Shaping a nanobody against a peptidyl-prolyl cis-trans isomerase

The starting design is a 112-residue nanobody that sits against a peptidyl-prolyl cis-trans isomerase using all three CDR loops and part of its framework. Every structure and binding effect described here is inferred by computation, not observed in an experiment.

Target sequence: MSNELEIIDLKVGEGKEAVKGALITTHYTGWLEDGTKFDSSIDRGNYFECVIGTGRVIKGWDQGIMGMKVGGKRKLIVPAHLAYGERKMGKIIPANSNLIFEIELFDVKTRD

Starting nanobody: EVQLVESGGGLVQAGGSLRLSCVASGIDLNFYDAAWYRQPPGNERDWVATILLGSTYYADSVKGRFTVSRDNAKNTLYLQMNSLEPEDTATYYCWDIIGDIWGQGTLVTVSS

Numbering runs sequentially along each chain, not by an antibody scheme. The binder's CDR2 places L53 against the target's aromatic Y28, F48 and W61. CDR1 lies along target F48, C50, R56 and V57, while CDR3 reaches two target loops, one bearing R56 to I58 and the other R87 and M89. Framework W47 rests on target G90, K91 and I92.

Each round makes one or more swaps in the binder and compares the result with the reference, the best design so far.

1. What does G99K do in CDR3, where the glycine has no steady contact with the target? Predicted binding is about the same. The lysine only grazes target G55 and appears to find no partner for its charge. The starting design remains the reference.

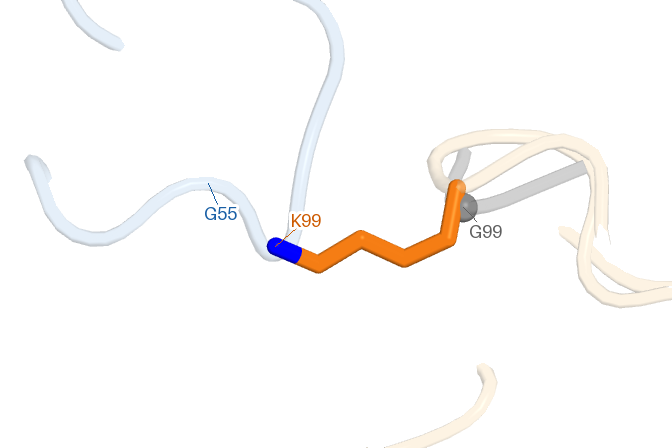
G99K beside target G55, with the old side chain gray, the new one orange and target residues blue, as in all the close-ups. The close-ups each come from a single predicted structure, whose polar contacts are dashed; the text counts only contacts that most of the models share.

2. How do D33N, Y57L and I98W fare together? In CDR1, D33 hydrogen-bonds to and packs against target Y84. In CDR2, Y57 bonds to the backbone of target F38 and leans on I92, while CDR3's I98 lies against target R56, V57 and I58. The combination is predicted to diminish binding greatly and is dropped. No reliable pose emerges, so new contacts cannot be read. The tryptophan may be too bulky, but no swap can be singled out.

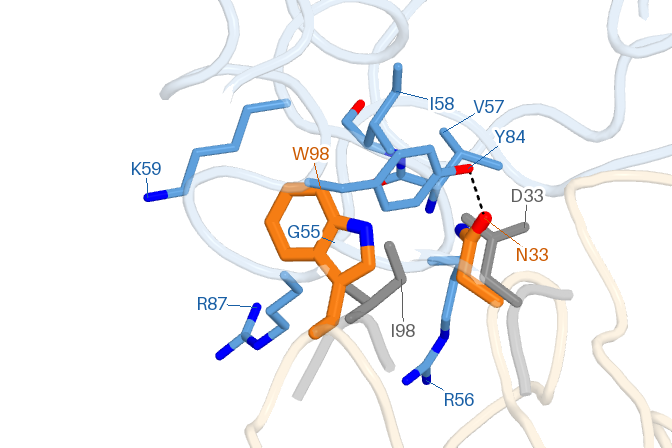
I98W and D33N, with target R56, V57, I58 and Y84.

3. What follows from L53R, S55V and I98M? L53 sits among the target's aromatic rings, S55 hydrogen-bonds to target D39 and R44, and I98 covers target R56 to I58. Predicted binding is far weaker, with no trustworthy pose, and the reference stands. Burying a charged arginine in a greasy pocket is a plausible cost, though the other swaps may contribute.

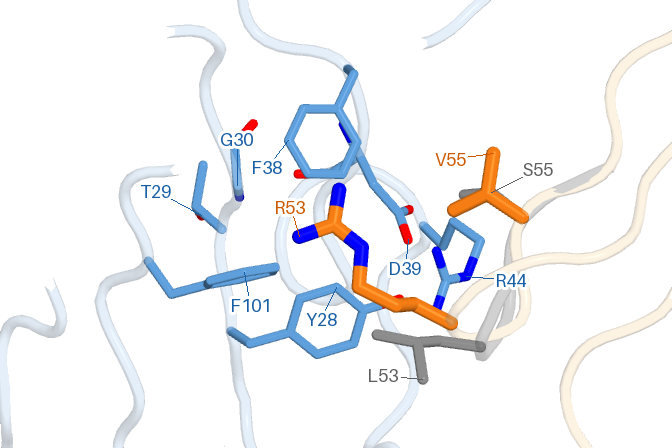
L53R and S55V laid onto the reference's pose, with target Y28, F38, D39 and R44.

4. What is the effect of G54Y, I97T and I98Y? The backbone of CDR2's G54 hydrogen-bonds to target Y28 and R44. In CDR3, I97 packs against target Y84 and M89 and bonds through its backbone to R87, while I98 meets target R56 to I58. The set is computed to be highly unfavorable and is discarded. Its placement is uncertain, but a glycine lying so close to the target may leave no room for a ring.

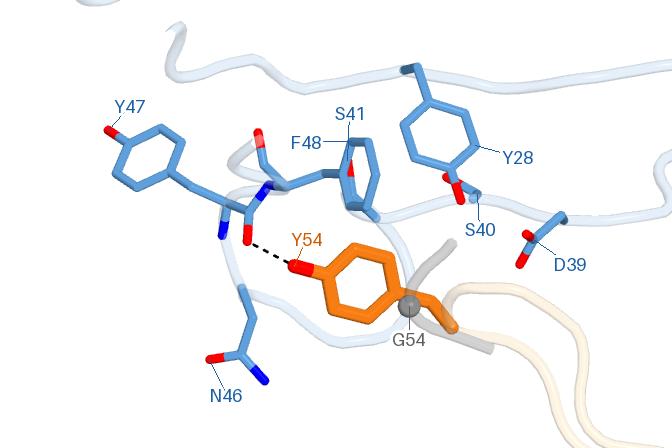
G54Y, with target Y28, D39 and F48 among the surrounding residues.

5. What happens with Y57T alone, given that the tyrosine bonds to the target's F38 backbone and touches I92? Predicted binding hardly moves, and the swap is not kept. The threonine makes no lasting contact, and binder S55 trades its hydrogen bonds for simple packing on target D39. Binder L52, meanwhile, settles against target Y84 and M89. That may compensate, and the tyrosine seems dispensable.

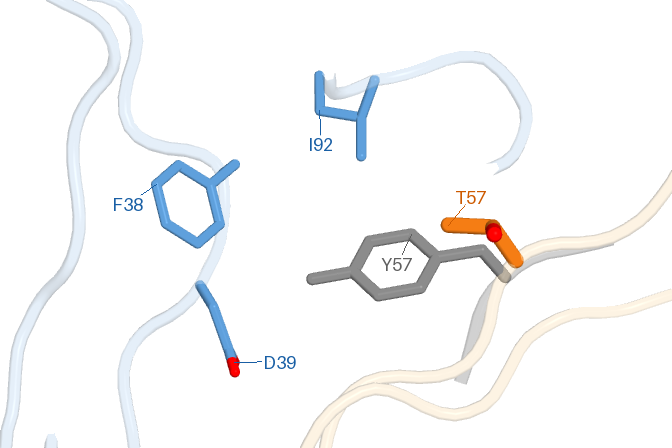
Y57T, with target F38, D39 and I92.

6. How does CDR2 respond to L52K, L53V and Y57M? L52 lightly brushes target Y28, D39, Y84, I92 and I93, L53 occupies the aromatic pocket, and Y57 meets target F38 and I92. This variant is predicted to bind much worse and is set aside without a dependable pose. Since round 5 tolerates losing the tyrosine, suspicion falls more on the charge at 52 or the shorter side chain at 53.

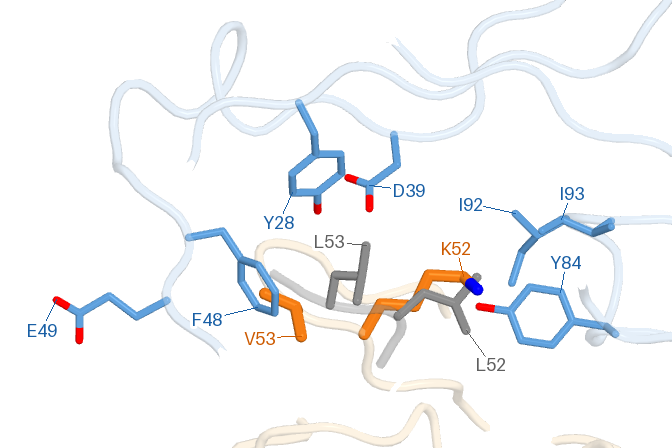
L52K and L53V laid onto the reference's pose, with target Y28, F48, Y84 and I92.

7. What does D28S change in CDR1, where the aspartate just reaches target R56? The computed effect on binding is negligible, so the reference stays. The serine gains a backbone hydrogen bond to R56, perhaps offset by the loss of a negative charge near that arginine.

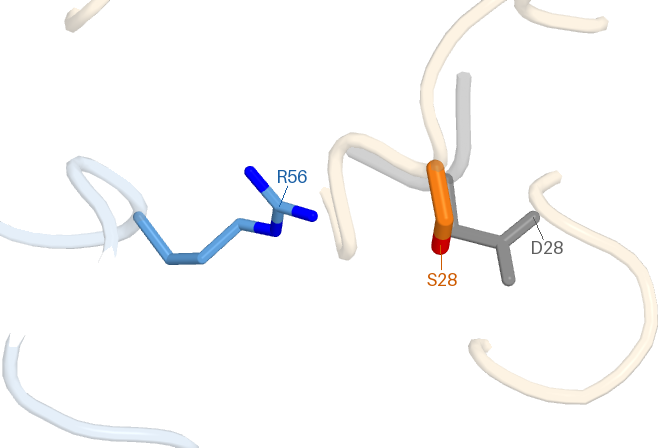
D28S, with target R56.

8. What comes of Y32L, D33Y and L53Y? CDR1's Y32 lies across target F48, C50, R56 and V57 and bonds to the V51 backbone. D33 engages target Y84, and L53 sits in the aromatic pocket. Predicted binding is much weaker, and none of the swaps is retained. No pose is firm enough to interpret, although new rings at 33 and 53 could crowd sites that suit smaller residues.

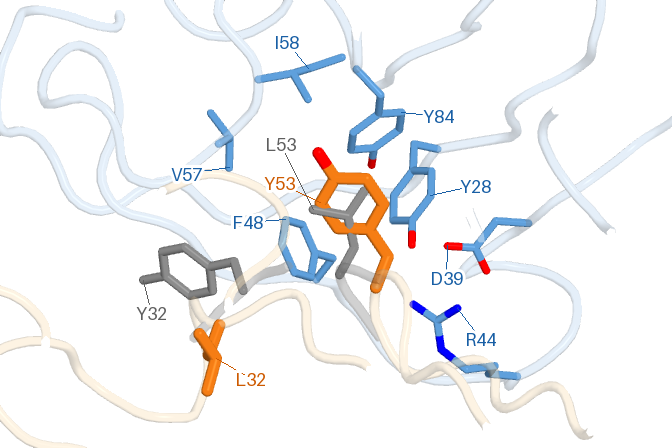
L53Y and Y32L, with target Y28, F48, V57 and I58.

9. Where do L52Q, Y57R and D100H lead? L52 skims the target near Y84 and I92, Y57 contacts target F38 and I92, and CDR3's D100 forms a salt bridge with target R87. The trio is computed to be very unfavorable, leaving the reference unchanged. With no credible pose, the cause stays open. Histidine cannot supply the negative charge that pairs with R87, and glutamine brings polarity to largely nonpolar surroundings.

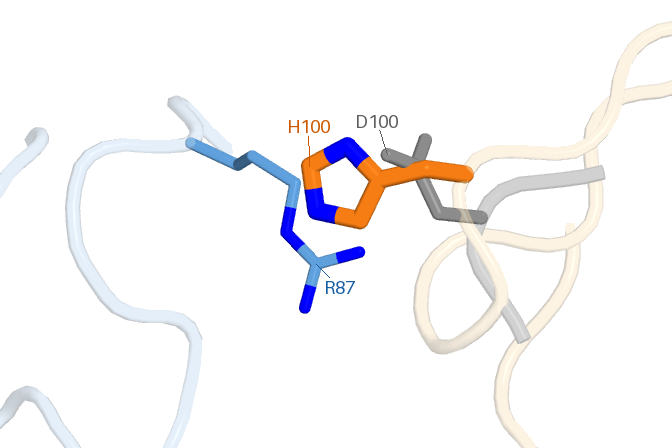
D100H laid onto the reference's pose, with target R87.

10. What about L53G, S55Y and Y57I? These replace the leucine in the aromatic pocket, the serine bonded to target D39 and R44, and the tyrosine beside target F38 and I92. Together they are predicted to diminish binding sharply and are not carried forward. The variant cannot be placed with confidence. Glycine would presumably leave the pocket empty, while a tyrosine at 55 might crowd its rim.

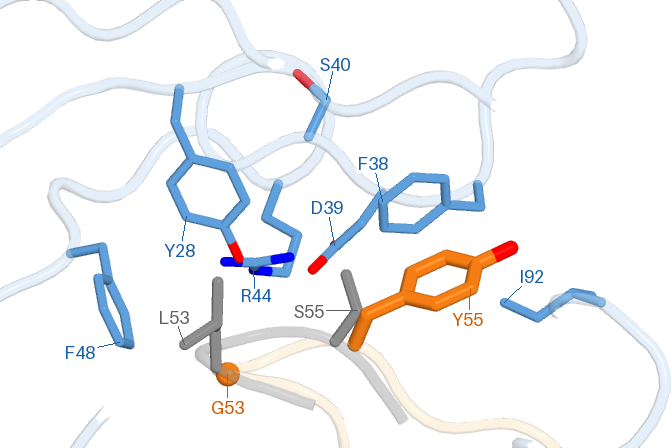
S55Y and L53G, with target Y28, D39, R44 and F48.

11. What do F31S, S55A and I97V do as a group? CDR1's F31 has no stable contact, S55 bonds to target D39 and R44, and I97 meets target Y84, R87 and M89. They are predicted to boost binding, and this design becomes the reference. S31 now touches target R56, A55 gives up the serine's hydrogen bonds, and V97 keeps the isoleucine's contacts. Binder Y32 adds a backbone-to-backbone bond with target R56 and L52 packs against target M89, though I98 slips off R56. Smaller side chains may let the loops sit closer, but the credit cannot be divided.

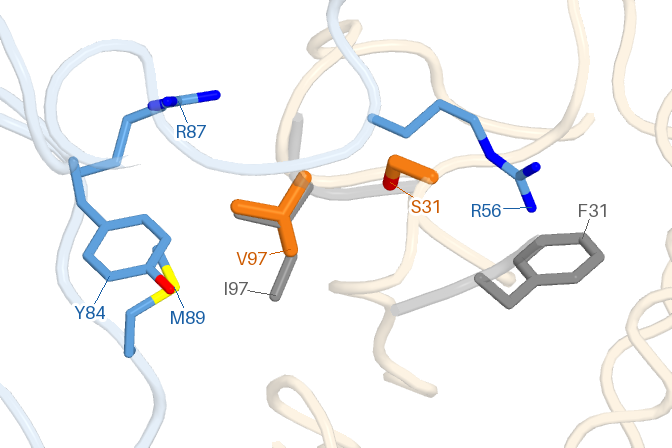
I97V and F31S, with target R56, Y84, R87 and M89.

12. What does T50L bring to CDR2, where the threonine now only grazes target I92? Predicted binding is stronger, and the swap joins the reference. The leucine packs against target M89. Binder I98 also regains target R56, and the salt bridge from D100 to target R87 is back in place. A longer, nonpolar side chain probably suits the hydrophobic face of this loop better than a short, polar one.

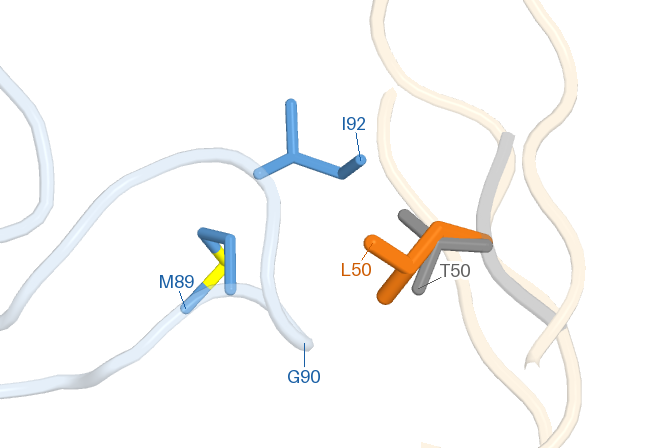
T50L, with target M89, G90 and I92.

13. How does Y32K play out, given that the tyrosine spans target F48, C50, R56 and V57 and bonds to the V51 and R56 backbones? The variant is predicted to bind about equally well, so Y32 stays. The lysine retains only packing against R56, which binder I98 loses. However, binder D28 now leans on that arginine, and S31 touches target C50 and bonds to the E49 backbone. CDR1 seems able to make up for the missing ring.

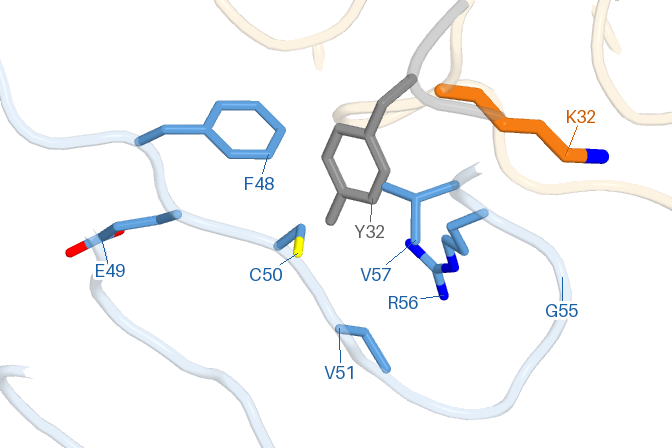
Y32K, with target F48, C50, V51, R56 and V57.

14. What results from A55S, where the alanine sits loosely beside target Y28, D39 and R44? Predicted binding is essentially unchanged, and alanine remains. The serine restores the hydrogen bonds to D39 and R44, and binder L50 picks up target I92. Such bonds may merely replace ones made with water. This suggests that the gain in round 11 owes little to S55A.

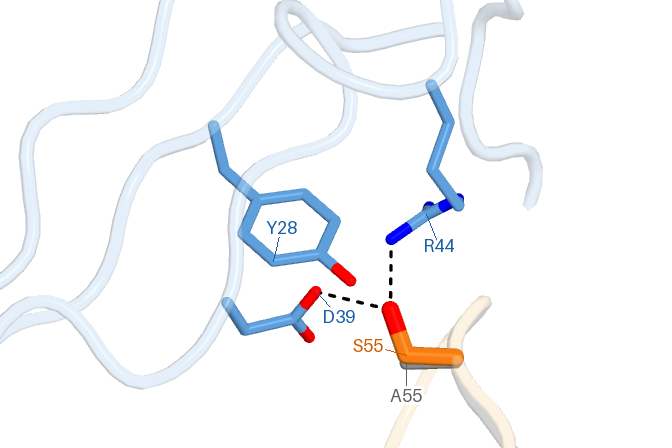
A55S, with target Y28, D39 and R44.

15. What does G99K do in the current reference, where the glycine still lacks a steady contact? Here it is computed to be favorable, and the reference takes on the lysine. As in round 1, it only brushes target G55. Binder L52 gains packing against target Y84, but the contacts do not clearly explain the improvement. A swap's effect can apparently depend on the surrounding sequence.

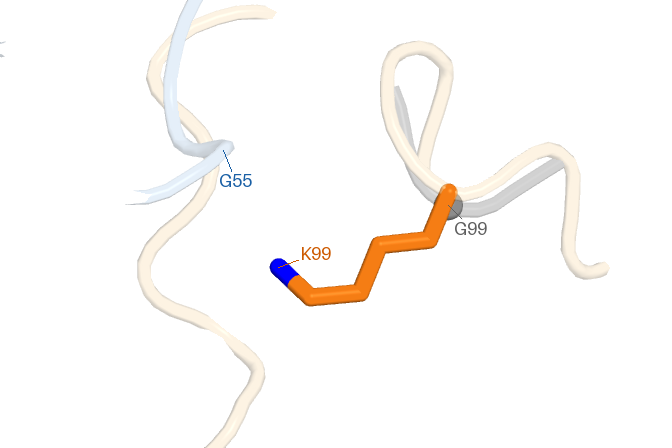
G99K, with target G55.

16. How do S31Q, L50V and D100P fare? S31 lightly touches target G55 and R56, L50 rests on target M89 and I92, and D100 pairs with target R87. Predicted binding is far weaker, and the reference holds. The model offers no reliable pose. Valine has less reach, and proline removes the charge and restricts the backbone, but neither can be blamed alone.

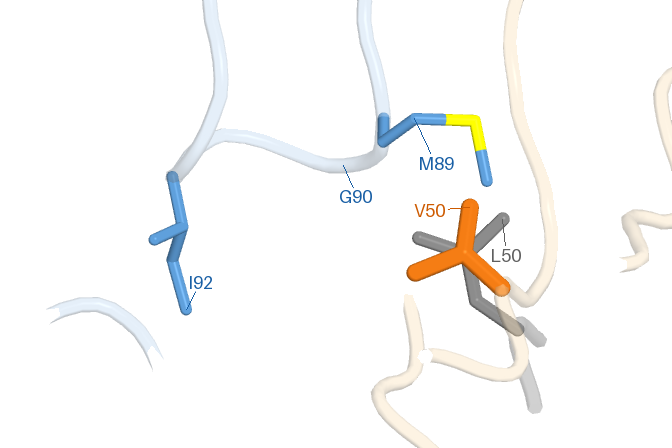
L50V, with target M89, G90 and I92.

17. What is the effect of V97N, where the valine packs against target Y84 and M89 and bonds through its backbone to R87? The variant is predicted to bind worse, so valine stays. Asparagine keeps the backbone bond but loses the packing. Framework Y37 also loses a hydrogen bond to the target's K88 backbone, while binder L52 gains target I93. A polar amide is probably a poor match for a patch that accommodates both valine and isoleucine.

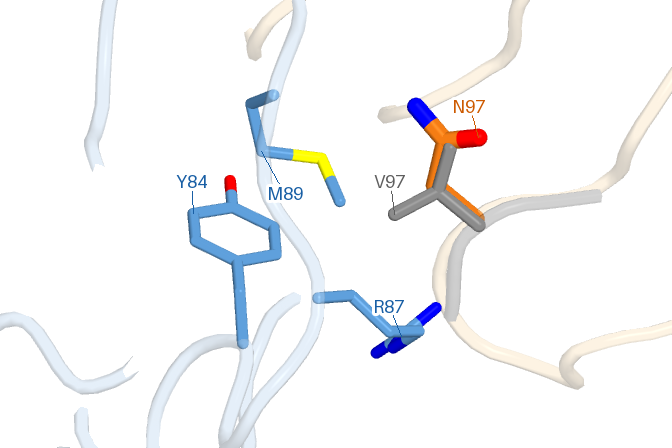
V97N, with target Y84, R87 and M89.

18. What happens with L52F, where the leucine now lies against target Y84 and M89? The swap is predicted to diminish binding and is not adopted. Phenylalanine keeps those contacts and extends to target I92 and I93, and binder Y57 gains a hydrogen bond to target D39. These added contacts do not explain the decline, though the rigid ring may fit less comfortably than leucine.

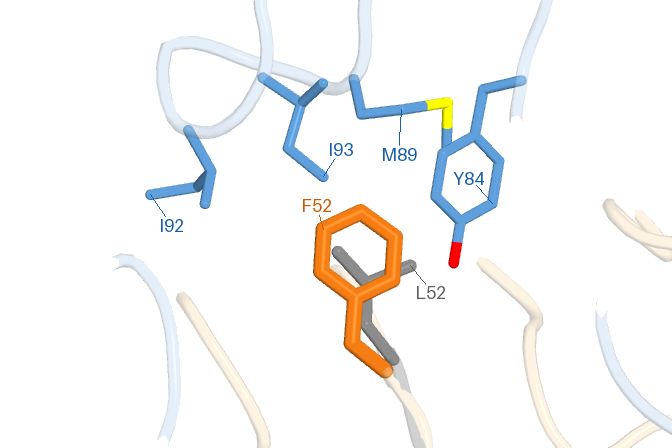
L52F, with target Y84, M89, I92 and I93.

The best design overall is the reference from round 15, carrying F31S, T50L, S55A, I97V and G99K. It is predicted to bind far better than the starting nanobody, and its interface is modelled with confidence.

Final nanobody: EVQLVESGGGLVQAGGSLRLSCVASGIDLNSYDAAWYRQPPGNERDWVALILLGATYYADSVKGRFTVSRDNAKNTLYLQMNSLEPEDTATYYCWDVIKDIWGQGTLVTVSS

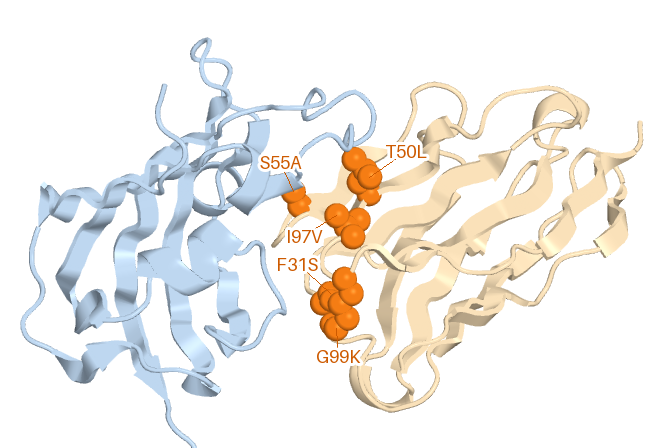
The whole final complex, with the target pale blue, the binder pale orange and the side chains that differ from the start as orange spheres.

What does this target want from a binder? The predictions favor medium-sized, nonpolar side chains against its Y84, M89 and I92, supplied by binder L50, L52 and V97. This is the clearest lesson, because single swaps support it: leucine outperforms threonine at 50 and phenylalanine at 52, and valine outperforms asparagine at 97. Framework Y37 and W47, along with CDR3's W95, also hold this target loop.

The predictions also favor keeping binder L53 in the target's aromatic pocket, G54 close to target Y28 and R44, I98 along target R56 to I58, D33 bonded to target Y84, and an acidic D100 facing target R87. Every variant that alters one of these is predicted to bind far worse, but each carries other swaps, so their individual importance is an inference.

There is more freedom at binder positions 28, 32 and 57, and either alanine or serine serves at 55. Serine at 31 belongs to a favorable combination, and lysine at 99 is computed to help only in the later background. On these predictions, avoid polar side chains in the nonpolar patches, bulky rings in close quarters, and changing several central contacts at once. Extra contacts or hydrogen bonds alone do not ensure stronger predicted binding.